# Designing a nanobody against Leucine-rich repeat-containing protein 7

The target is Leucine-rich repeat-containing protein 7: MTTKRKIIGRLVPCRCFRAEEEVISVLDYSHCSLQHVPKEVYSFERSLEELYLDANQIDELPKPLFGCQALRKLSVPDNDLSSLPTTIASLVNLRELDISKNGKHSTCECRA

The starting nanobody, numbered sequentially along its chain: QVQLQESGGGLVQAGGSLRLSCAASGSISSNNIMGWYRQAPGKQRELLASILSKDMIYYADSVKDRFTISRDNAKNTVYLQINSLKPEDTAVYYCNSILMDYRAPSQMYWGQGTQVTVSS

Predicted starting complex, target first:
């Protein structure tokens, strides 16, 4: 029987909690004014299935994130990403990826 | 709607080579990350290589220097050249496409796989 715990945390200004001995499968850092993916995410690389980073100021997804092989959902809309590394393909269980509302601007909506 | 079809697998002796192909049907843009993966019985699927462009390629350490990924946009096809094959390379090889879009959630497509069997 698999037991999952959902923990939703905020880092700044909300350093709410950290559960180091629990199996953490969901982390939600939405609206936390983050400039970087929190390092504590990587402590859960074996169990993390969903990561929400909505509405922050993150400008890159660092390589350690792609070691979180259990990830099924990565939500990073409304941030400052300008590119994704091809190593995102290493997330073999990933089924949902949201990187909408990223980039410097929609400098034009022209796609031709 | 993208459909992926792998081919080029088969039985090969250790030390041999194969060229795997993944043909895509439907609309493919240059904003796709294409990847090759494998899954041996009882193991998790692992990424071998991924490519966005000639200058943006990744290889897993386990296959560096033996495998080469490339893509031909005119044919909507991605290739994996697999050289110096060993029995531990025996697996089903899968192609994947990640349709990246900064305006909407991304979509992911998998092929059905092609068997590679390496005999000693």
């Amino acid at each position: 029987m698999t037991t999952k715990r959902k923990i939703i945390g905020r880092l700044v200004p909300c350093r709410c909690f950290r559960a180091e001995e629990e199996v953490i499968s969901v982390l939600d850092y939405s609206h936390c004014s983050l400039q970087h993916v929190p390092k504590e995410v990587y402590s859960f690389e074996r169990s993390l299935e969903e990561l929400y980073l909505d509405a922050n100021q993150i400008d890159e997804l660092p390589k350690p994130l792609f070691g979180c092989q259990a990830l099924r959902k990565l939500s990073v809309p409304d941030n400052d990403l300008s590119s994704l590394p091809t190593t995102i393909a290493s997330l073999v269980n990933l089924r949902e990826l949201d990187i909408s509302k990223n980039g410097k601007h929609s400098t034009c909506e022209c796609r031709a | 709607q993208v459909q992926l079809q792998e081919s080029g697998g088969g039985l090969v002796q250790a030390g041999g080579s194969l060229r795997l192909s993944c043909a895509a049907s439907g609309s493919i843009s240059s904003n796709n990350i294409m990847g090759w993966y494998r899954q041996a019985p009882g193991k998790q699927r692992e990424l071998l290589a991924s490519i966005l462009s000639k200058d943006m390629i990744y290889y897993a350490d386990s296959v560096k220097d033996r495998f080469t990924i490339s893509r031909d946009n005119a044919k909507n096809t991605v290739y994996l050249q697999i050289n110096s094959l060993k029995p531990e390379d025996t697996a089903v090889y899968y192609c994947n496409s990640i349709l990246m879009d900064y305006r909407a959630p991304s979509q992911m497509y998998w092929g059905q796989g092609t068997q590679v069997t390496v005999s000693s």

All structures and outcomes described here are computed predictions, and none has been verified by measurement.

## Design 1

With Ile57 to Val and Ser106 to Glu, would the binder be expected to lose grip on the target?

Result: Yes, its predicted grip loosens greatly. In the starting design, our first incumbent, Ile57 in CDR2 only grazes target Thr86, while Ser106 in CDR3 rests against target Leu97 and shares a backbone hydrogen bond with it. The variant has no reliable pose. A charged glutamate may suit that leucine poorly, but the two substitutions cannot be separated.

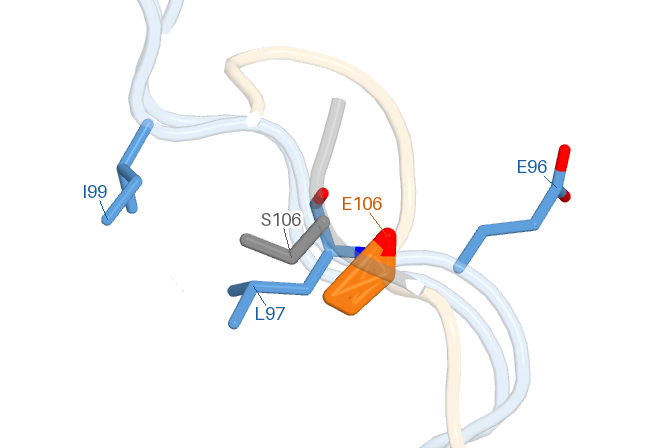
Ser106 to Glu, overlaid on the earlier pose, with the old side chain gray, the new one orange, and target Glu96, Leu97 and Ile99 blue. Throughout, dashed lines are the polar contacts of just the one model drawn; the description keeps to bonds found in a majority of the models.

## Design 2

Which better describes the Ser50 to Arg variant: a stronger predicted binder than the incumbent, or a weaker one?

Result: A far weaker one, as modelled. Ser50 in CDR2 hydrogen-bonds to the backbone of target Thr86. With arginine, no dependable binding arrangement emerges, perhaps because its long side chain cannot fit where a short hydroxyl meets the target.

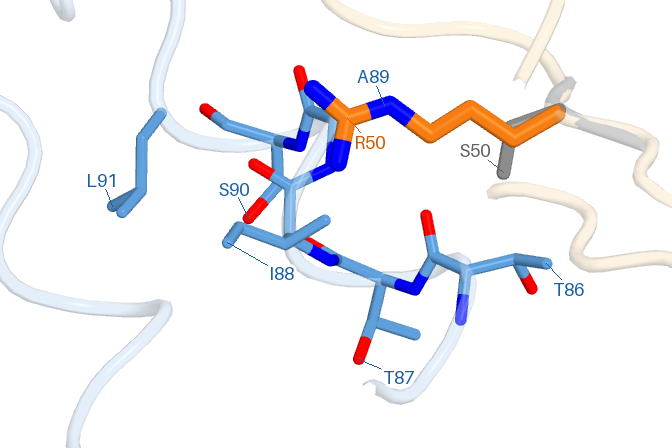
Ser50 to Arg, overlaid on the earlier pose, beside target Thr86 through Leu91.

## Design 3

What is the predicted binding outcome of Tyr102 to Ser in the binder?

Result: A reduction in computed binding. Tyr102 in CDR3 lies against target Ile99 and Asn102, and its backbone bonds to that of target Lys101. Serine leaves the pose uncertain, suggesting that the ring's broad surface helps seat this loop.

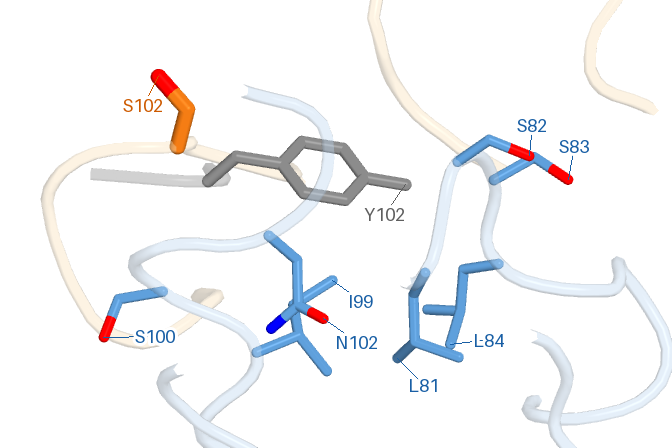
Tyr102 to Ser, near target Ser82, Leu84, Ile99 and Asn102.

## Design 4

Is it true, as a colleague thinks, that the Leu52 to Ser variant is predicted to bind more poorly than the incumbent?

Result: No, it is predicted to bind more strongly and becomes the incumbent. Both residues at this CDR2 position only brush target Thr86, so the contacts do not explain the gain.

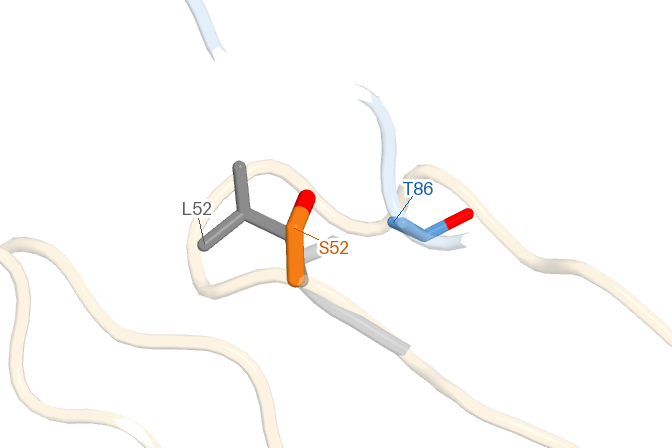
Leu52 to Ser, beside target Thr86.

## Design 5

Does the Ala104 to Phe variant gain or lose predicted affinity compared with the incumbent?

Result: It loses predicted affinity. Alanine at this CDR3 position scarcely meets target Ser100, and phenylalanine reaches nothing more. The ring probably adds hydrophobic bulk beside a polar residue without finding a surface to cover.

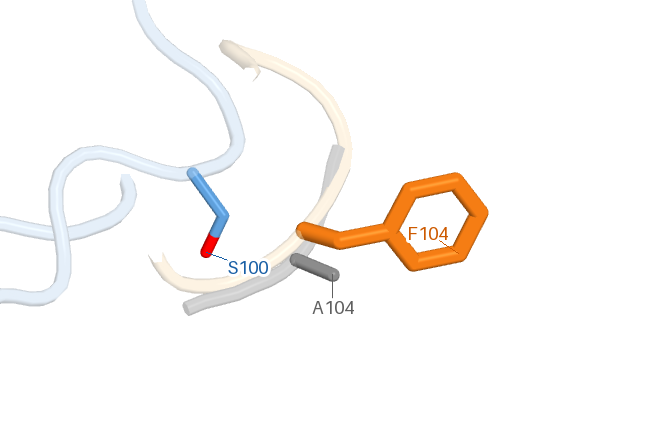
Ala104 to Phe, beside target Ser100.

## Design 6

With Ser50 to Gly and Ser52 to Thr, would the binder be expected to lose grip?

Result: Yes, its modelled grip loosens sharply. In the incumbent, Ser50 bonds to target Thr86 and Ser52 grazes it, whereas the variant cannot be placed reliably. Glycine's lack of a hydroxyl is a plausible cause, though threonine may contribute.

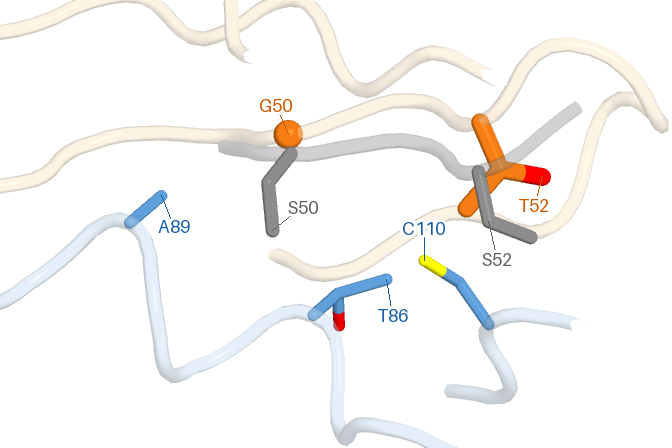
Ser50 to Gly and Ser52 to Thr, with target Thr86, Ala89 and Cys110.

## Design 7

Which better describes the variant with Lys54 to Asp and Ala104 to Gly: a stronger predicted binder than the incumbent, or a weaker one?

Result: A stronger one, as computed, and both substitutions carry forward. Position 54 in CDR2 reverses its charge but has no consistent target contact before or after. Gly104 lightly meets target Asp98 as well as Ser100. Glycine's flexibility may help the loop settle, but neither substitution can be credited alone.

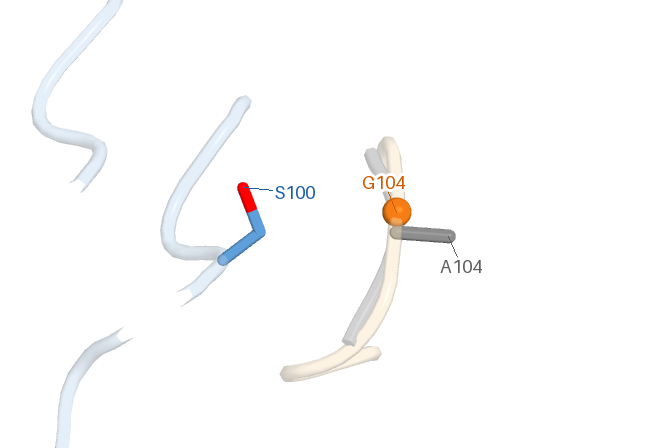
Ala104 to Gly, beside target Ser100.

## Design 8

What is the predicted binding outcome of Ser106 to Ala in the binder?

Result: A reduction in modelled binding. Alanine keeps both the backbone hydrogen bond and the packing with target Leu97, so these contacts do not account for the loss. Since the two residues differ only by a hydroxyl, that group presumably matters.

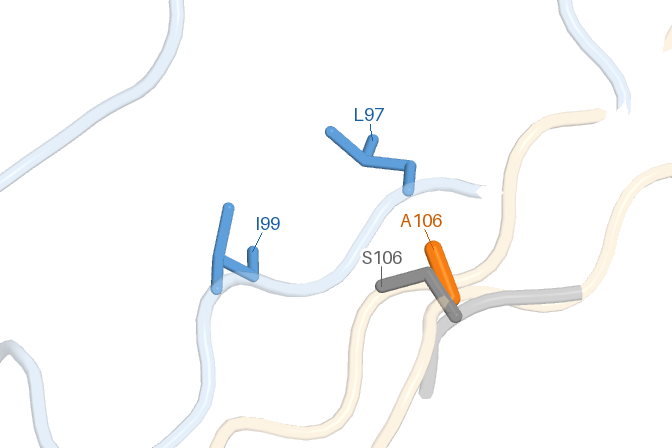
Ser106 to Ala, with target Leu97 and Ile99.

## Design 9

A colleague expects the variant with Ser52 to Leu and Ser106 to Ala to bind more poorly than the incumbent. Does the prediction agree?

Result: Yes, predicted binding is far poorer. The incumbent's contacts with target Thr86 and Leu97 give way to an uncertain pose. Ala106 alone costs less in Design 8, so restoring leucine appears to add harm, consistent with Design 4.

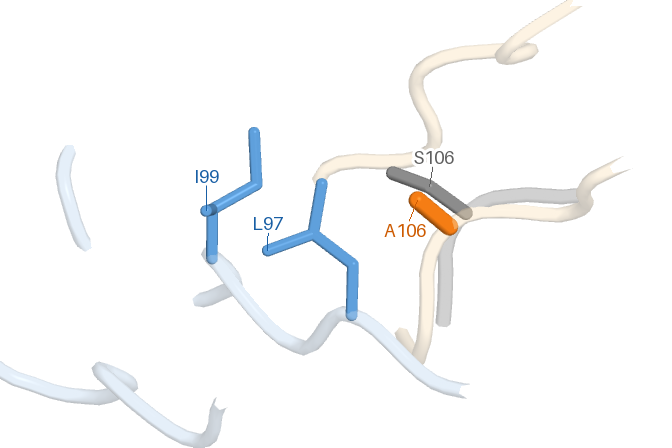
Ser106 to Ala, one of this design's substitutions, with target Leu97 and Ile99.

## Design 10

Does the Ser50 to Gly variant gain or lose predicted affinity compared with the incumbent?

Result: It loses a great deal of predicted affinity. Removing the side chain that bonds to target Thr86 is enough to leave no trustworthy pose. With arginine also faring badly, this position seems to need a residue that is both small and able to donate that hydrogen bond.

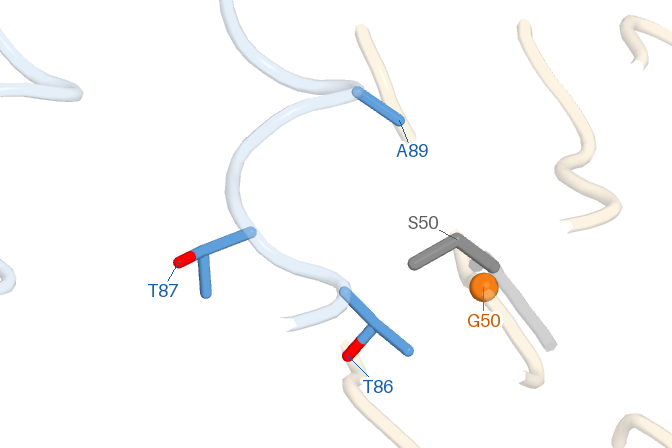
Ser50 to Gly, with target Thr86, Thr87 and Ala89.

## Design 11

With Met108 to Phe, would the binder be expected to lose grip?

Result: Yes, its predicted grip loosens. Met108 in CDR3 lies across target Leu94, Arg95 and Glu96. Phenylalanine trades Glu96 for target Leu97, which binder Met100 now also reaches. The rigid ring may follow this surface less well than flexible methionine does in the present loop.

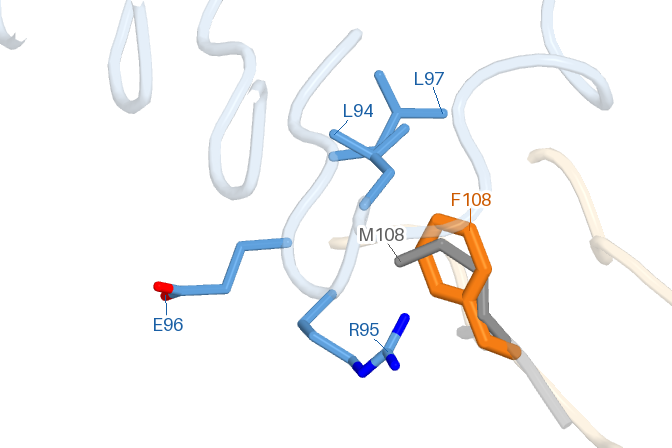
Met108 to Phe, with target Leu94, Arg95, Glu96 and Leu97.

## Design 12

Is the Gly104 to Asn variant a stronger predicted binder than the incumbent, or a weaker one?

Result: A weaker one, as modelled. Glycine skims target Asp98 and Ser100, while asparagine retains only the light touch on Ser100. Together with Design 5, this suggests that added bulk is unwelcome here, whether polar or hydrophobic.

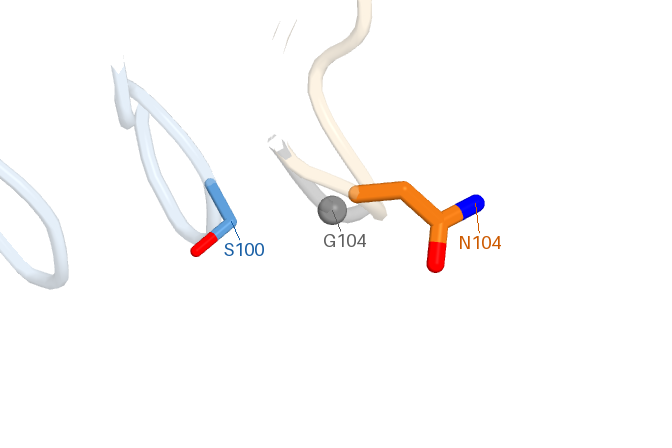
Gly104 to Asn, beside target Ser100.

## Design 13

What is the predicted binding outcome of Met100 to Ile in the binder?

Result: A predicted improvement, giving a new incumbent. Met100 in CDR3 contacts target Leu84 and Ile99, whereas isoleucine keeps only Leu84. The contacts alone do not explain the gain. Possibly the branched, less flexible side chain gives up less freedom when it settles on this hydrophobic patch.

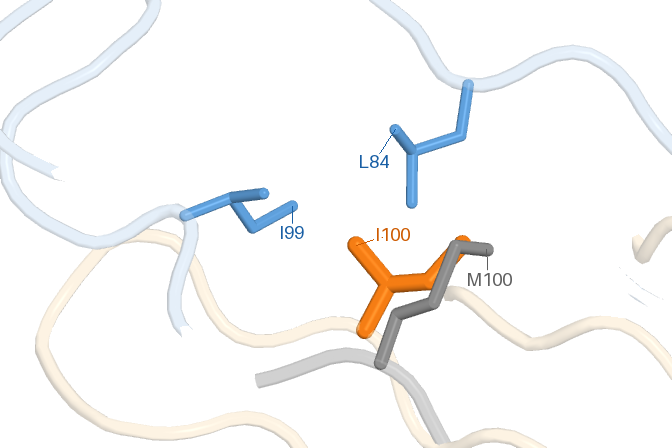
Met100 to Ile, with target Leu84 and Ile99.

## Design 14

A colleague expects Met108 to Phe to weaken binding now that the incumbent carries Ile100. Does the prediction agree?

Result: Yes, computed binding weakens. This time phenylalanine preserves methionine's contacts with target Leu94, Arg95 and Glu96 and adds Leu97. The loss has no evident cause in these contacts, a reminder that touching more of the target need not mean fitting it better.

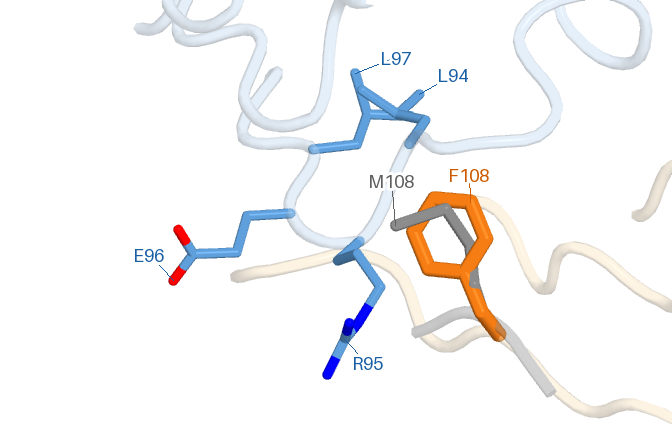
Met108 to Phe, alongside target Leu94 through Leu97.

## Design 15

Does the Tyr102 to Ile variant gain or lose predicted affinity compared with the incumbent?

Result: It loses predicted affinity. Tyrosine here hydrogen-bonds to the backbone of target Ser82, besides engaging Ile99, Lys101 and Asn102. Isoleucine merely brushes target Ser100 and Lys101, although binder Ile100 picks up target Ile99. Hydrophobic character alone apparently cannot replace tyrosine's reach and hydroxyl.

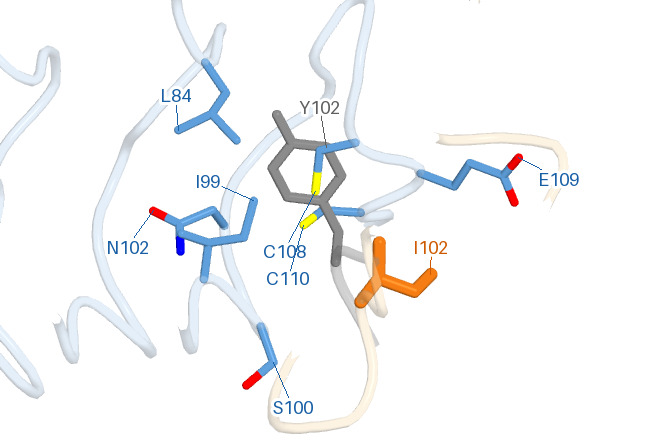
Tyr102 to Ile, near target Leu84, Ile99, Ser100 and Asn102.

## Design 16

With Ser106 to Ala and Met108 to Lys, would the binder be expected to lose grip?

Result: Yes, its computed grip loosens greatly. Ala106 retains the contacts with target Leu97, and binder Ile98 gains packing against target Ala89. Lys108 exchanges methionine's packing for hydrogen bonds to the backbones of target Leu91 and Leu94. Placing a charge there may compound the cost already seen for Ala106, though lysine is not tested alone.

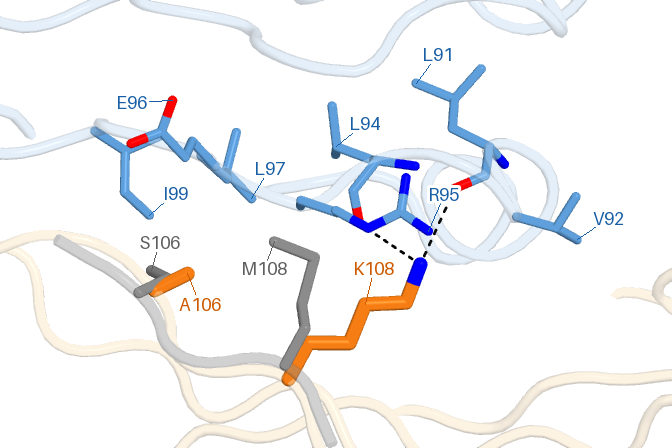
Met108 to Lys and Ser106 to Ala, near target Leu91 and Leu94 through Leu97.

## Design 17

Is the variant with Tyr102 to Pro, Pro105 to Leu and Met108 to Phe a stronger predicted binder than the incumbent, or a weaker one?

Result: A stronger one, as modelled, and all three CDR3 substitutions carry forward. Pro102 gives up tyrosine's contacts and only grazes target Glu109. Leu105 presses against target Asp98, which the old proline hardly reaches, and Phe108 adds target Leu97 to methionine's contacts.

Elsewhere, binder Ile33 releases target Thr86, and binder Ile100 releases target Leu84. In CDR1, the Ser30 backbone now bonds to target Arg111, while Asn31 lies against that arginine and bonds to the backbone of target Cys110. This new hold on the target's tail may outweigh the losses, but no single substitution can claim it.

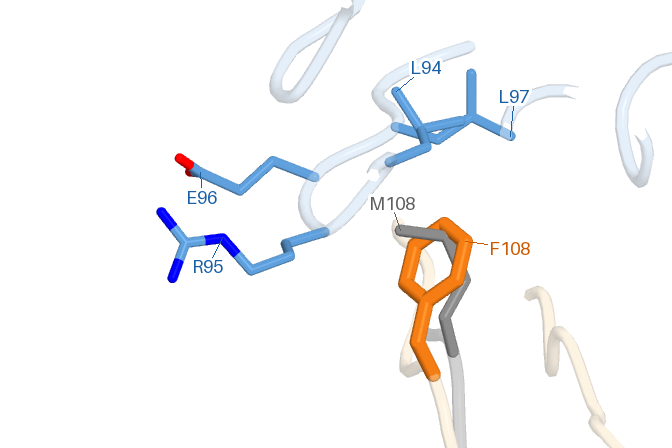
Met108 to Phe, one of this design's substitutions, with target Leu94 through Leu97.

## Design 18

What is the predicted binding outcome of Asn32 to His in the binder?

Result: A large predicted reduction. Asn32 in CDR1 only skims target Ala112, and histidine makes no lasting contact. Yet its neighbours lose their hydrogen bonds: Ser30 to target Arg111, and Asn31 to target Cys110 and Ala112. Asn32 probably helps shape the loop that holds the tail.

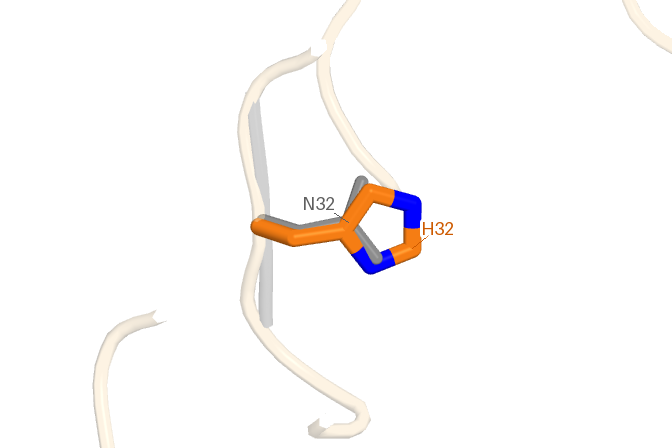
Asn32 to His, with no target residue close enough to be drawn.

## What the predictions favor

The best overall is Design 17, predicted to bind far better than the start: QVQLQESGGGLVQAGGSLRLSCAASGSISSNNIMGWYRQAPGKQRELLASISSDDMIYYADSVKDRFTISRDNAKNTVYLQINSLKPEDTAVYYCNSILIDPRGLSQFYWGQGTQVTVSS

It carries Leu52 to Ser, Lys54 to Asp, Met100 to Ile, Tyr102 to Pro, Ala104 to Gly, Pro105 to Leu and Met108 to Phe, and its interface is modelled with confidence.

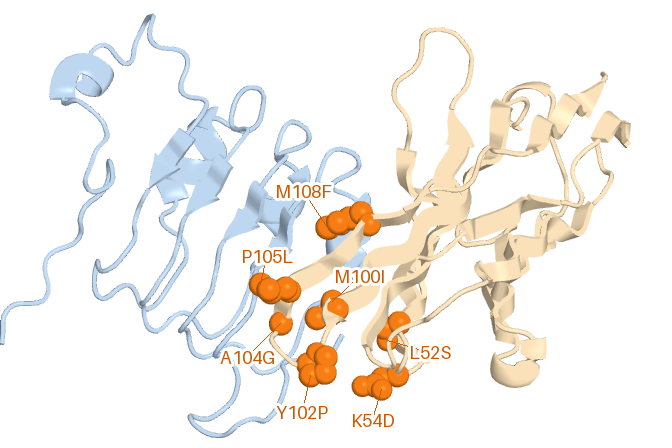
The final complex, with the target pale blue, the binder pale orange, and side chains that differ from the start as orange spheres.

At the target's helix, Thr86 to Ser90, the predictions favor binder Ser50 for its short-reach hydrogen bond. Binder Tyr37, Leu47 and Tyr58, never varied here, supply the surrounding packing.

Along target Leu94 to Ile99, they favor binder Ser106, whose backbone and hydroxyl both bond to target Leu97 in the final design, and compact Gly104, which pairs with the backbone of target Ile99. Hydrophobic side chains at binder positions 100, 105 and 108 cover this stretch. Pro102, Leu105 and Phe108 are supported only as a set. As single choices, Tyr102 and Met108 outperform their tested replacements.

At the target's tail, they favor polar partners. Binder Ser30, Asn31, Ser52 and Ser53 provide hydrogen bonds, and Asp54 forms a salt bridge with target Arg111.

The predictions argue against replacing binder Ser50 or Ser106, restoring Leu52, enlarging position 104, putting histidine at 32 and, less certainly, placing a charge at 108.